# Fitting a minibinder to ribosome-recycling factor

How does a helical binder grip a surface where greasy side chains sit among charges and exposed backbone? This site on ribosome-recycling factor, from an unclassified Parcubacteria group organism, offers a tryptophan, a tyrosine and a methionine to pack against. Between them lie polar groups that need new partners when water is pushed aside.

Target sequence: MDKQLVDNLKRELSGVLEFLKNDLGQIRSGRANPALVENIKIDAYGSKMNLKEVASILVPDAKTLLIQVWDKGLINSVVKGIEESRLGLTPNIEGQNIKLIVPPLVEERKKELTKLLHDKLEQARIRIRRGRDEVWHKVQNLEKEKKISEDDKFRAKDELQKVVDEYNKKVKEMGEGKERELK

Starting binder, 94 residues: MSIVEQVRELLERGVEVPAEDLERELERFFAERGRRPEVEFKENPLHKFLIFVGAVMQFVIYEYDLTLEELEELKRLGFEAVEAYKEKLRREAQ

The predicted pose of the binder on its target:
């Protein structure tokens, strides 16, 4: 079988996956991320400082931010800064740590993002199908020109289907992963 | 030498040096590990020290696979360093 055709298809389909990865990355989930809070302004001894300058921000799980404040004298200022940020985060003081639970997405927004996710997945599947069809057309023409046998064409069809199945499986796995993040 | 001991030595040095040298100490620590700190130091010495400690701890906690024991020791070192620096500034104001 023509390895050049298969290798070219795999490169094209890997590009489809990379484009899909970019698209899914733009769908913001309701998961904890230090970026949510790191630039909150804190009143530190008469001047404003960013939260990341006075604390370390940890993400122990997908819904939790843990803020380790290095100066006991700033704990109340940090709490006040978080409250004034109006991000909907309720600080819970646990010693010198401040625990924040990131609220889940509201159901209406989840539905919107899920529909967008499914649209992006379908767009990727369409591109995979187009890539398959282009190669299949080339294989059919080679057989019509008697440059390959009917047996060569049959083997090419089987190889093509295996590649498409591999990449469709990857699309499915990426979609399932992103859908879990939206829950 | 463990990363926790390296942080201990750095924080002790940070308490000892003049405030204007803190940025250089931070840059040296990061450069030895192939990195550059992404912080902007302020004029106030206490603010400088807080930024120094914060940058070191954020880097180490994210870049190293720390055990629970190591993380607890880093927490102790950070608290002690900040208190030591506050005491240094108090003495210098007398």
């Amino acid at each position: 079988m023509d390895k050049q055709l298969v290798d070219n298809l795999k490169r094209e389909l890997s590009g489809v996956l990379e484009f899909l990865k970019n698209d899914l990355g733009q769908i913001r989930s309701g998961r904890a991320n230090p970026a949510l809070v790191e630039n909150i302004k804190i009143d530190a001894y008469g001047s404003k400082m960013n939260l990341k300058e006075v604390a370390s921000i940890l993400v122990p799980d997908a819904k939790t931010l843990l803020i380790q404040v290095w100066d006991k004298g700033l704990i109340n200022s940090v709490v006040k800064g978080i409250e004034e940020s109006r991000l909907g985060l309720t600080p819970n003081i646990e010693g010198q740590n401040i625990k924040l639970i990131v609220p889940p997405l509201v159901e209406e927004r989840k539905k919107e993002l899920t529909k967008l996710l499914h649209d992006k997945l379908e767009q990727a599947r369409i591109r995979i199908r187009r890539g398959r069809d282009e190669v299949w057309h080339k294989v059919q023409n080679l057989e019509k020109e008697k440059k390959i046998s009917e047996d060569d064409k049959f083997r090419a069809k089987d190889e093509l289907q295996k590649v498409v199945d591999e990449y469709n499986k990857k699309v499915k796995e990426m979609g399932e992963g992103k859908e879990r993040e939206l829950k | 030498m463990s990363i926790v001991e390296q942080v201990r030595e750095l924080l002790e040095r940070g308490v000892e040096v003049p405030a204007e040298d803190l940025e250089r100490e931070l840059e040296r620590f990061f450069a030895e590990r192939g990195r550059r700190p992404e912080v902007e130091f302020k004029e106030n010495p206490l603010h400088k020290f807080l930024i120094f400690v914060g940058a070191v701890m954020q880097f180490v906690i994210y870049e190293y696979d720390l055990t629970l024991e190591e993380l607890e020791e880093l927490k102790r070192l950070g608290f002690e360093a900040v208190e030591a620096y506050k005491e240094k500034l108090r003495r210098e104001a007398q």

Every complex here is a computed model, and every binding outcome is a prediction from such models rather than a measurement. Each mutant is built on the best design so far, called the current lead, and compared with it.

## Helix 3 and its neighbors

Q: What does L46->W + Q58->N do at two separate points on helix 3?

A: It gives a poorer predicted binder. W46 keeps the packing on target Y45 and reaches target D71, but binder L50 loses D71 and binder K86 loses its hydrogen bond to Y45, perhaps through crowding. The shorter N58 trades a hydrogen bond to the target's I57 backbone for one to S56. Neither change can be blamed individually.

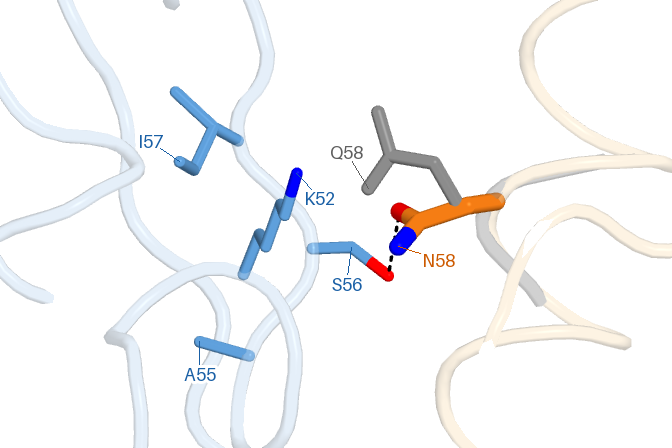
Q58->N near target K52, S56 and I57, with the old side chain gray, the new one orange and target residues blue. In every panel, a dashed line is a polar contact in that particular model; the discussion ignores those that don't recur across predictions.

Q: How does M57->L + K75->F fare, spanning helices 3 and 4?

A: The predicted loss is large, and the complex has no reliable model. Originally, M57 lies against target W70 and K75 against target Q68. A ring that cannot hydrogen-bond may suit that polar neighbor badly.

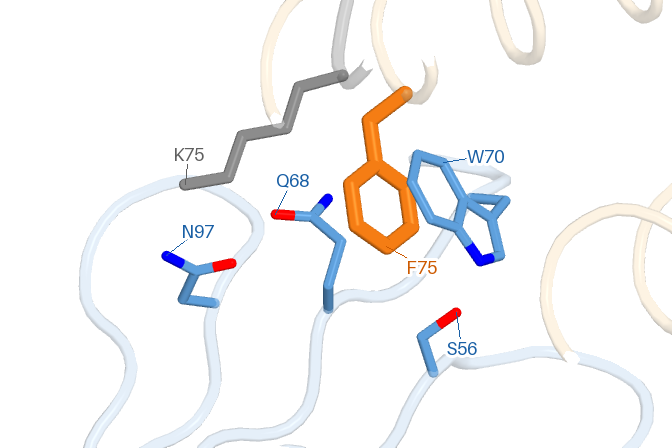
K75->F, laid onto the earlier design's pose, near target Q68, W70 and N97.

Q: What about M57->L + Y62->R?

A: This mutant is predicted to bind worse. L57 still meets target W70, but R62 finds no stable partner, giving up the tyrosine's hydrogen bond to the target's I57 backbone. Binder I61 also slips off target L58.

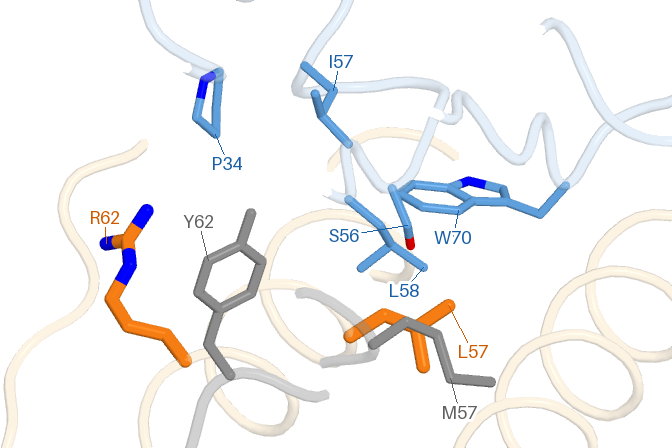
M57->L + Y62->R near target I57, L58 and W70.

Q: What comes of V53->E + Y62->H?

A: It comes out behind in the prediction. Where valine packed on target W70, the glutamate only grazes it, plausibly because a carboxylate prefers water. H62 may be too short to reach the backbone that tyrosine bonded to.

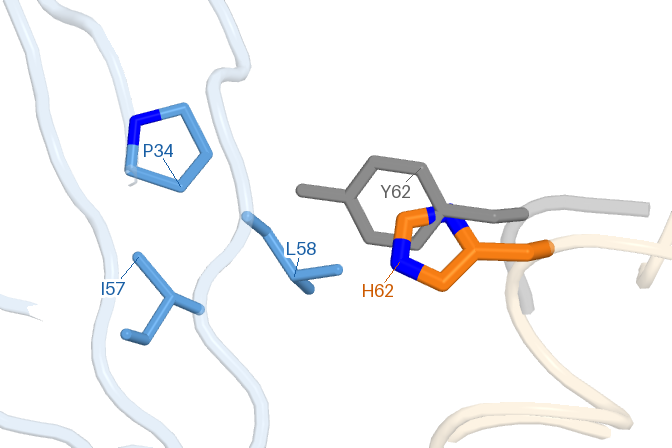
Y62->H near target P34, I57 and L58.

## The aromatic patch around target Y45 and W70

Q: How does the patch respond to L46->I + L50->Y + V53->W?

A: With a large predicted loss. The original helix 3 residues cover target Y45, D71 and W70. Two added rings may overfill that space, though no dependable arrangement emerges to confirm it.

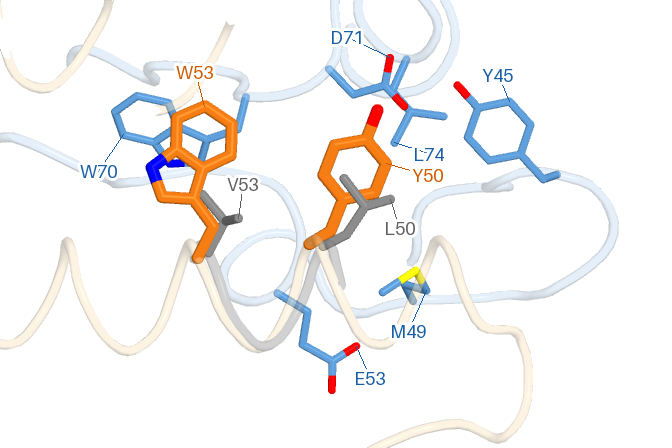
L50->Y + V53->W, laid onto the earlier design's pose, near target Y45, W70 and D71.

Q: And to I51->S + V53->F + G54->I?

A: This mutant is predicted to bind far worse, and its placement is uncertain. Serine removes the bulk that I51 laid against target M49 and E53. The other changes add bulk beside target W70, where glycine may have let the helix approach closely.

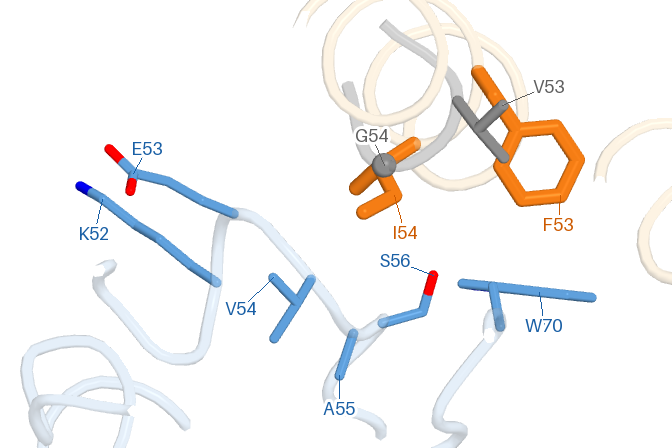
G54->I + V53->F near target E53, S56 and W70.

Q: What happens with V53->I + V82->A + K86->P?

A: It scores far below the current lead, with no trustworthy model. On helix 4, V82 packed on target D71, while K86 formed a salt bridge with D71 and a hydrogen bond to target Y45. Proline can make neither and tends to break helices, so it is a likelier culprit than the modest enlargement beside W70.

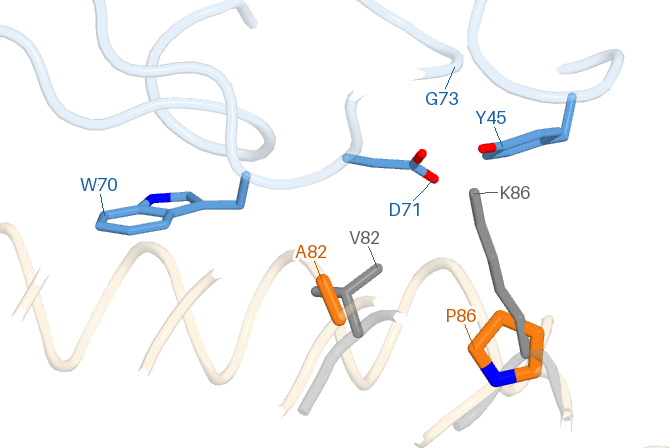
K86->P + V82->A near target Y45, W70 and D71.

Q: What does M57->L do alone?

A: It is a poorer predicted binder. Leucine still packs on target W70, but binder L50 loses target D71, so the branched side chain may seat the helix differently. The milder loss here suggests that K75->F contributed to the earlier pair's collapse.

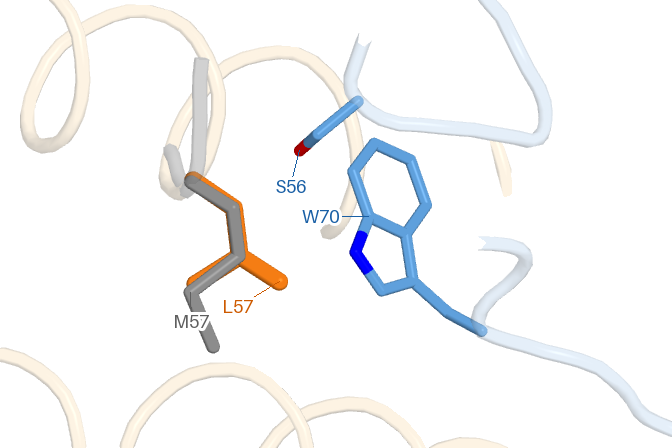
M57->L near target S56 and W70.

Q: And M57->F?

A: The result is a predicted loss. The ring meets target W70, and binder K42 gains a hydrogen bond to the target's K48 backbone. However, binder L50 loses target D71 and binder Y62 loses its backbone bond. Methionine's flexible, unbranched chain seems to fit better than either replacement.

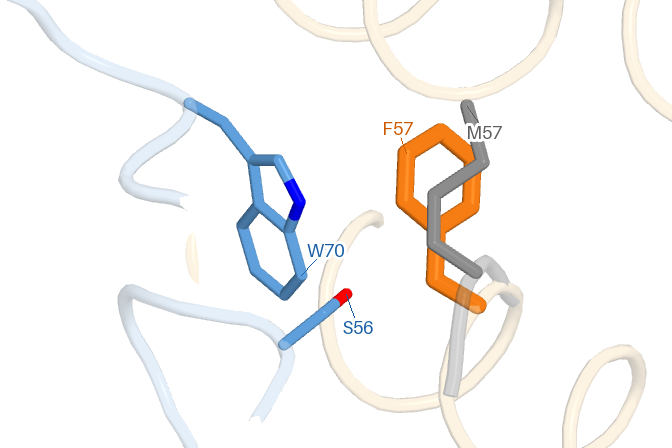
M57->F near target S56 and W70.

Q: What does L74->A + F79->L + V82->Y do to helix 4?

A: It falls far behind in the prediction, without a convincing fit. Binder L74 only brushed target W70, but F79 packed on W70 and Q96, and V82 on D71. Shrinking two side chains while enlarging a third may spoil the match between the surfaces.

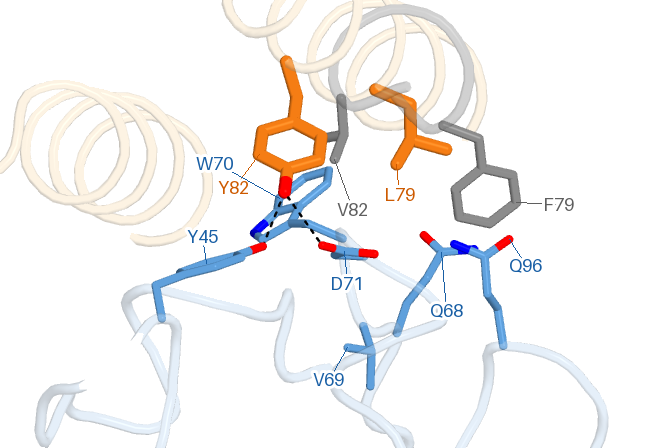
F79->L + V82->Y near target W70, D71 and Q96.

## Target M49, the strands and the polar rim

Q: How does I51->V + K86->M turn out?

A: The mutant is a far poorer predicted binder and cannot be placed reliably. Valine trims the side chain facing target M49 and E53. Methionine keeps much of lysine's length but lacks the charge that paired with target D71, a possible cause of the loss.

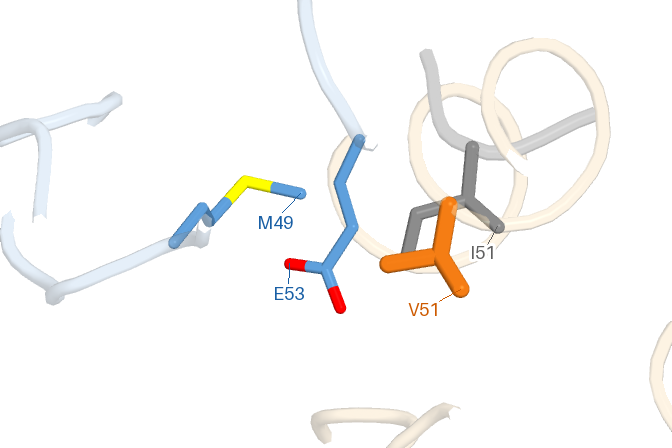
I51->V near target M49 and E53.

Q: What follows from K42->M + Q58->V?

A: A large predicted loss, with no settled arrangement. K42, in a binder loop, packed on target M49, and Q58 bonded to the target's I57 backbone. Both replacements are nonpolar, which may leave polar target groups covered but unpartnered.

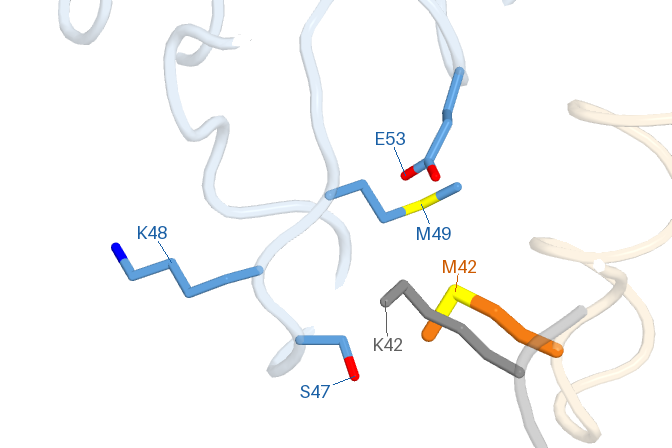
K42->M near target K48, M49 and E53.

Q: What about K42->R + Q58->N at the same positions?

A: This is a better predicted binder and replaces the starting design as the current lead. R42 keeps the packing on target M49, adding a hydrogen bond to the K48 backbone and a salt bridge with E53. N58 swaps the target's I57 backbone for bonds to S56 and the K52 backbone. Arginine's broad charged tip looks well suited here, but N58 also appeared in a losing pair, and neither change is tested alone.

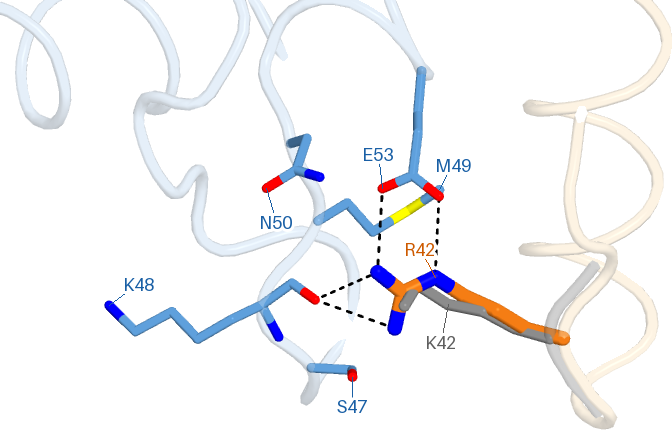
K42->R near target K48, M49 and E53.

Q: What does reversing a helix 4 charge with K75->E do?

A: It brings a predicted gain and is carried forward. Lysine merely rested against target Q68 and Q96, whereas glutamate hydrogen-bonds to Q68 and N97. Their amides can donate to a carboxylate, which probably explains the gain. Packing shifts too: binder V82 gains target W70 and K86 packs on D71, while binder H47, L50 and I61 each lose some contact.

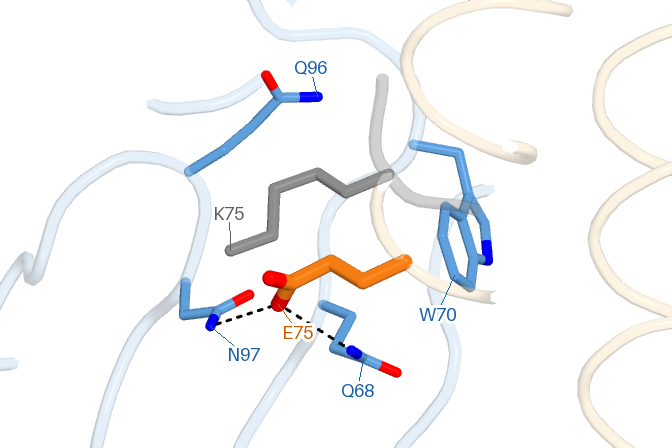
K75->E near target Q68, Q96 and N97.

Q: How does H47->L + I51->V + G54->S fare on helix 3?

A: It comes out ahead in the prediction and becomes the current lead. L47 gives up histidine's hydrogen bond to the target's A44 backbone and packs on A44 and M49. V51 retreats to a light touch on M49. Where glycine made little contact, binder S54 hydrogen-bonds to the backbone of target E53, V54 and A55. That small hydroxyl may matter most, though the credit cannot be divided. Tolerance of V51 here also points toward K86->M in the earlier loss.

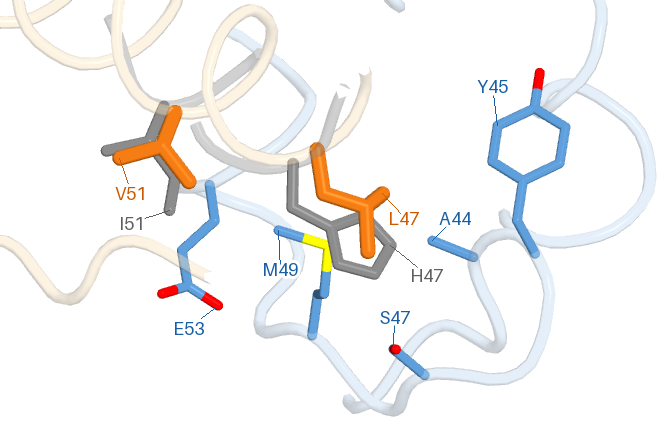
H47->L + I51->V near target A44, M49 and E53.

Q: What does L50->Q + F79->S do across both helices?

A: It is predicted to bind far worse, so the current lead stands. Q50 leaves target D71 to hydrogen-bond with Y45. S79 bonds to target Q96 but gives up the packing on W70, and binder E75 loses its bonds to Q68 and N97. The new polar contacts apparently cannot repay those losses.

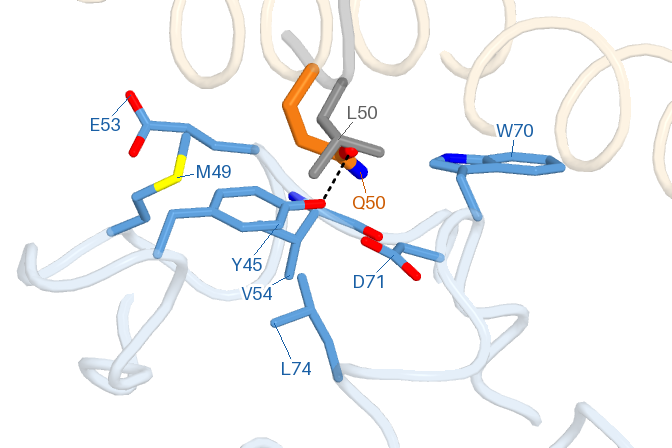
L50->Q near target Y45, W70 and D71.

## What this target wants

The best design carries K42->R + H47->L + I51->V + G54->S + Q58->N + K75->E. It is predicted to bind far better than the start, with a confidently modeled interface.

Final binder: MSIVEQVRELLERGVEVPAEDLERELERFFAERGRRPEVEFRENPLLKFLVFVSAVMNFVIYEYDLTLEELEELERLGFEAVEAYKEKLRREAQ

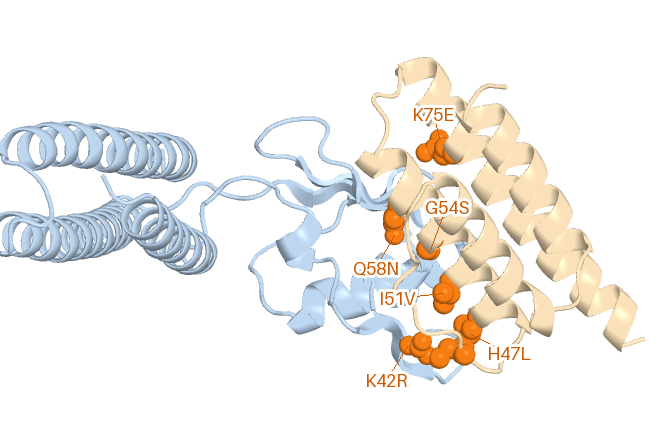
The final complex, with the target pale blue, the binder pale orange and side chains that differ from the start as orange spheres.

The predictions favor a closely fitted hydrophobic center. Binder V53, M57, F79 and V82 surround target W70, L46 covers Y45, L50 rests on D71, and L47 meets A44 and M49. At binder position 57, methionine beats both leucine and phenylalanine.

Around that center, they favor polar side chains with specific partners. Binder R42 and K86 offer positive charges to target E53 and D71, while E75 accepts hydrogen bonds from target Q68 and N97. Short, polar S54 and N58 serve the target's backbone from K52 to A55, and N58 also reaches S56.

The models argue against adding large rings to the center, making its side chains polar, replacing Y62, or stripping polarity from binder positions 42, 58, 75 and 86. Most of these cautions come from combined changes, so they are less certain than the single-change results at 57 and 75.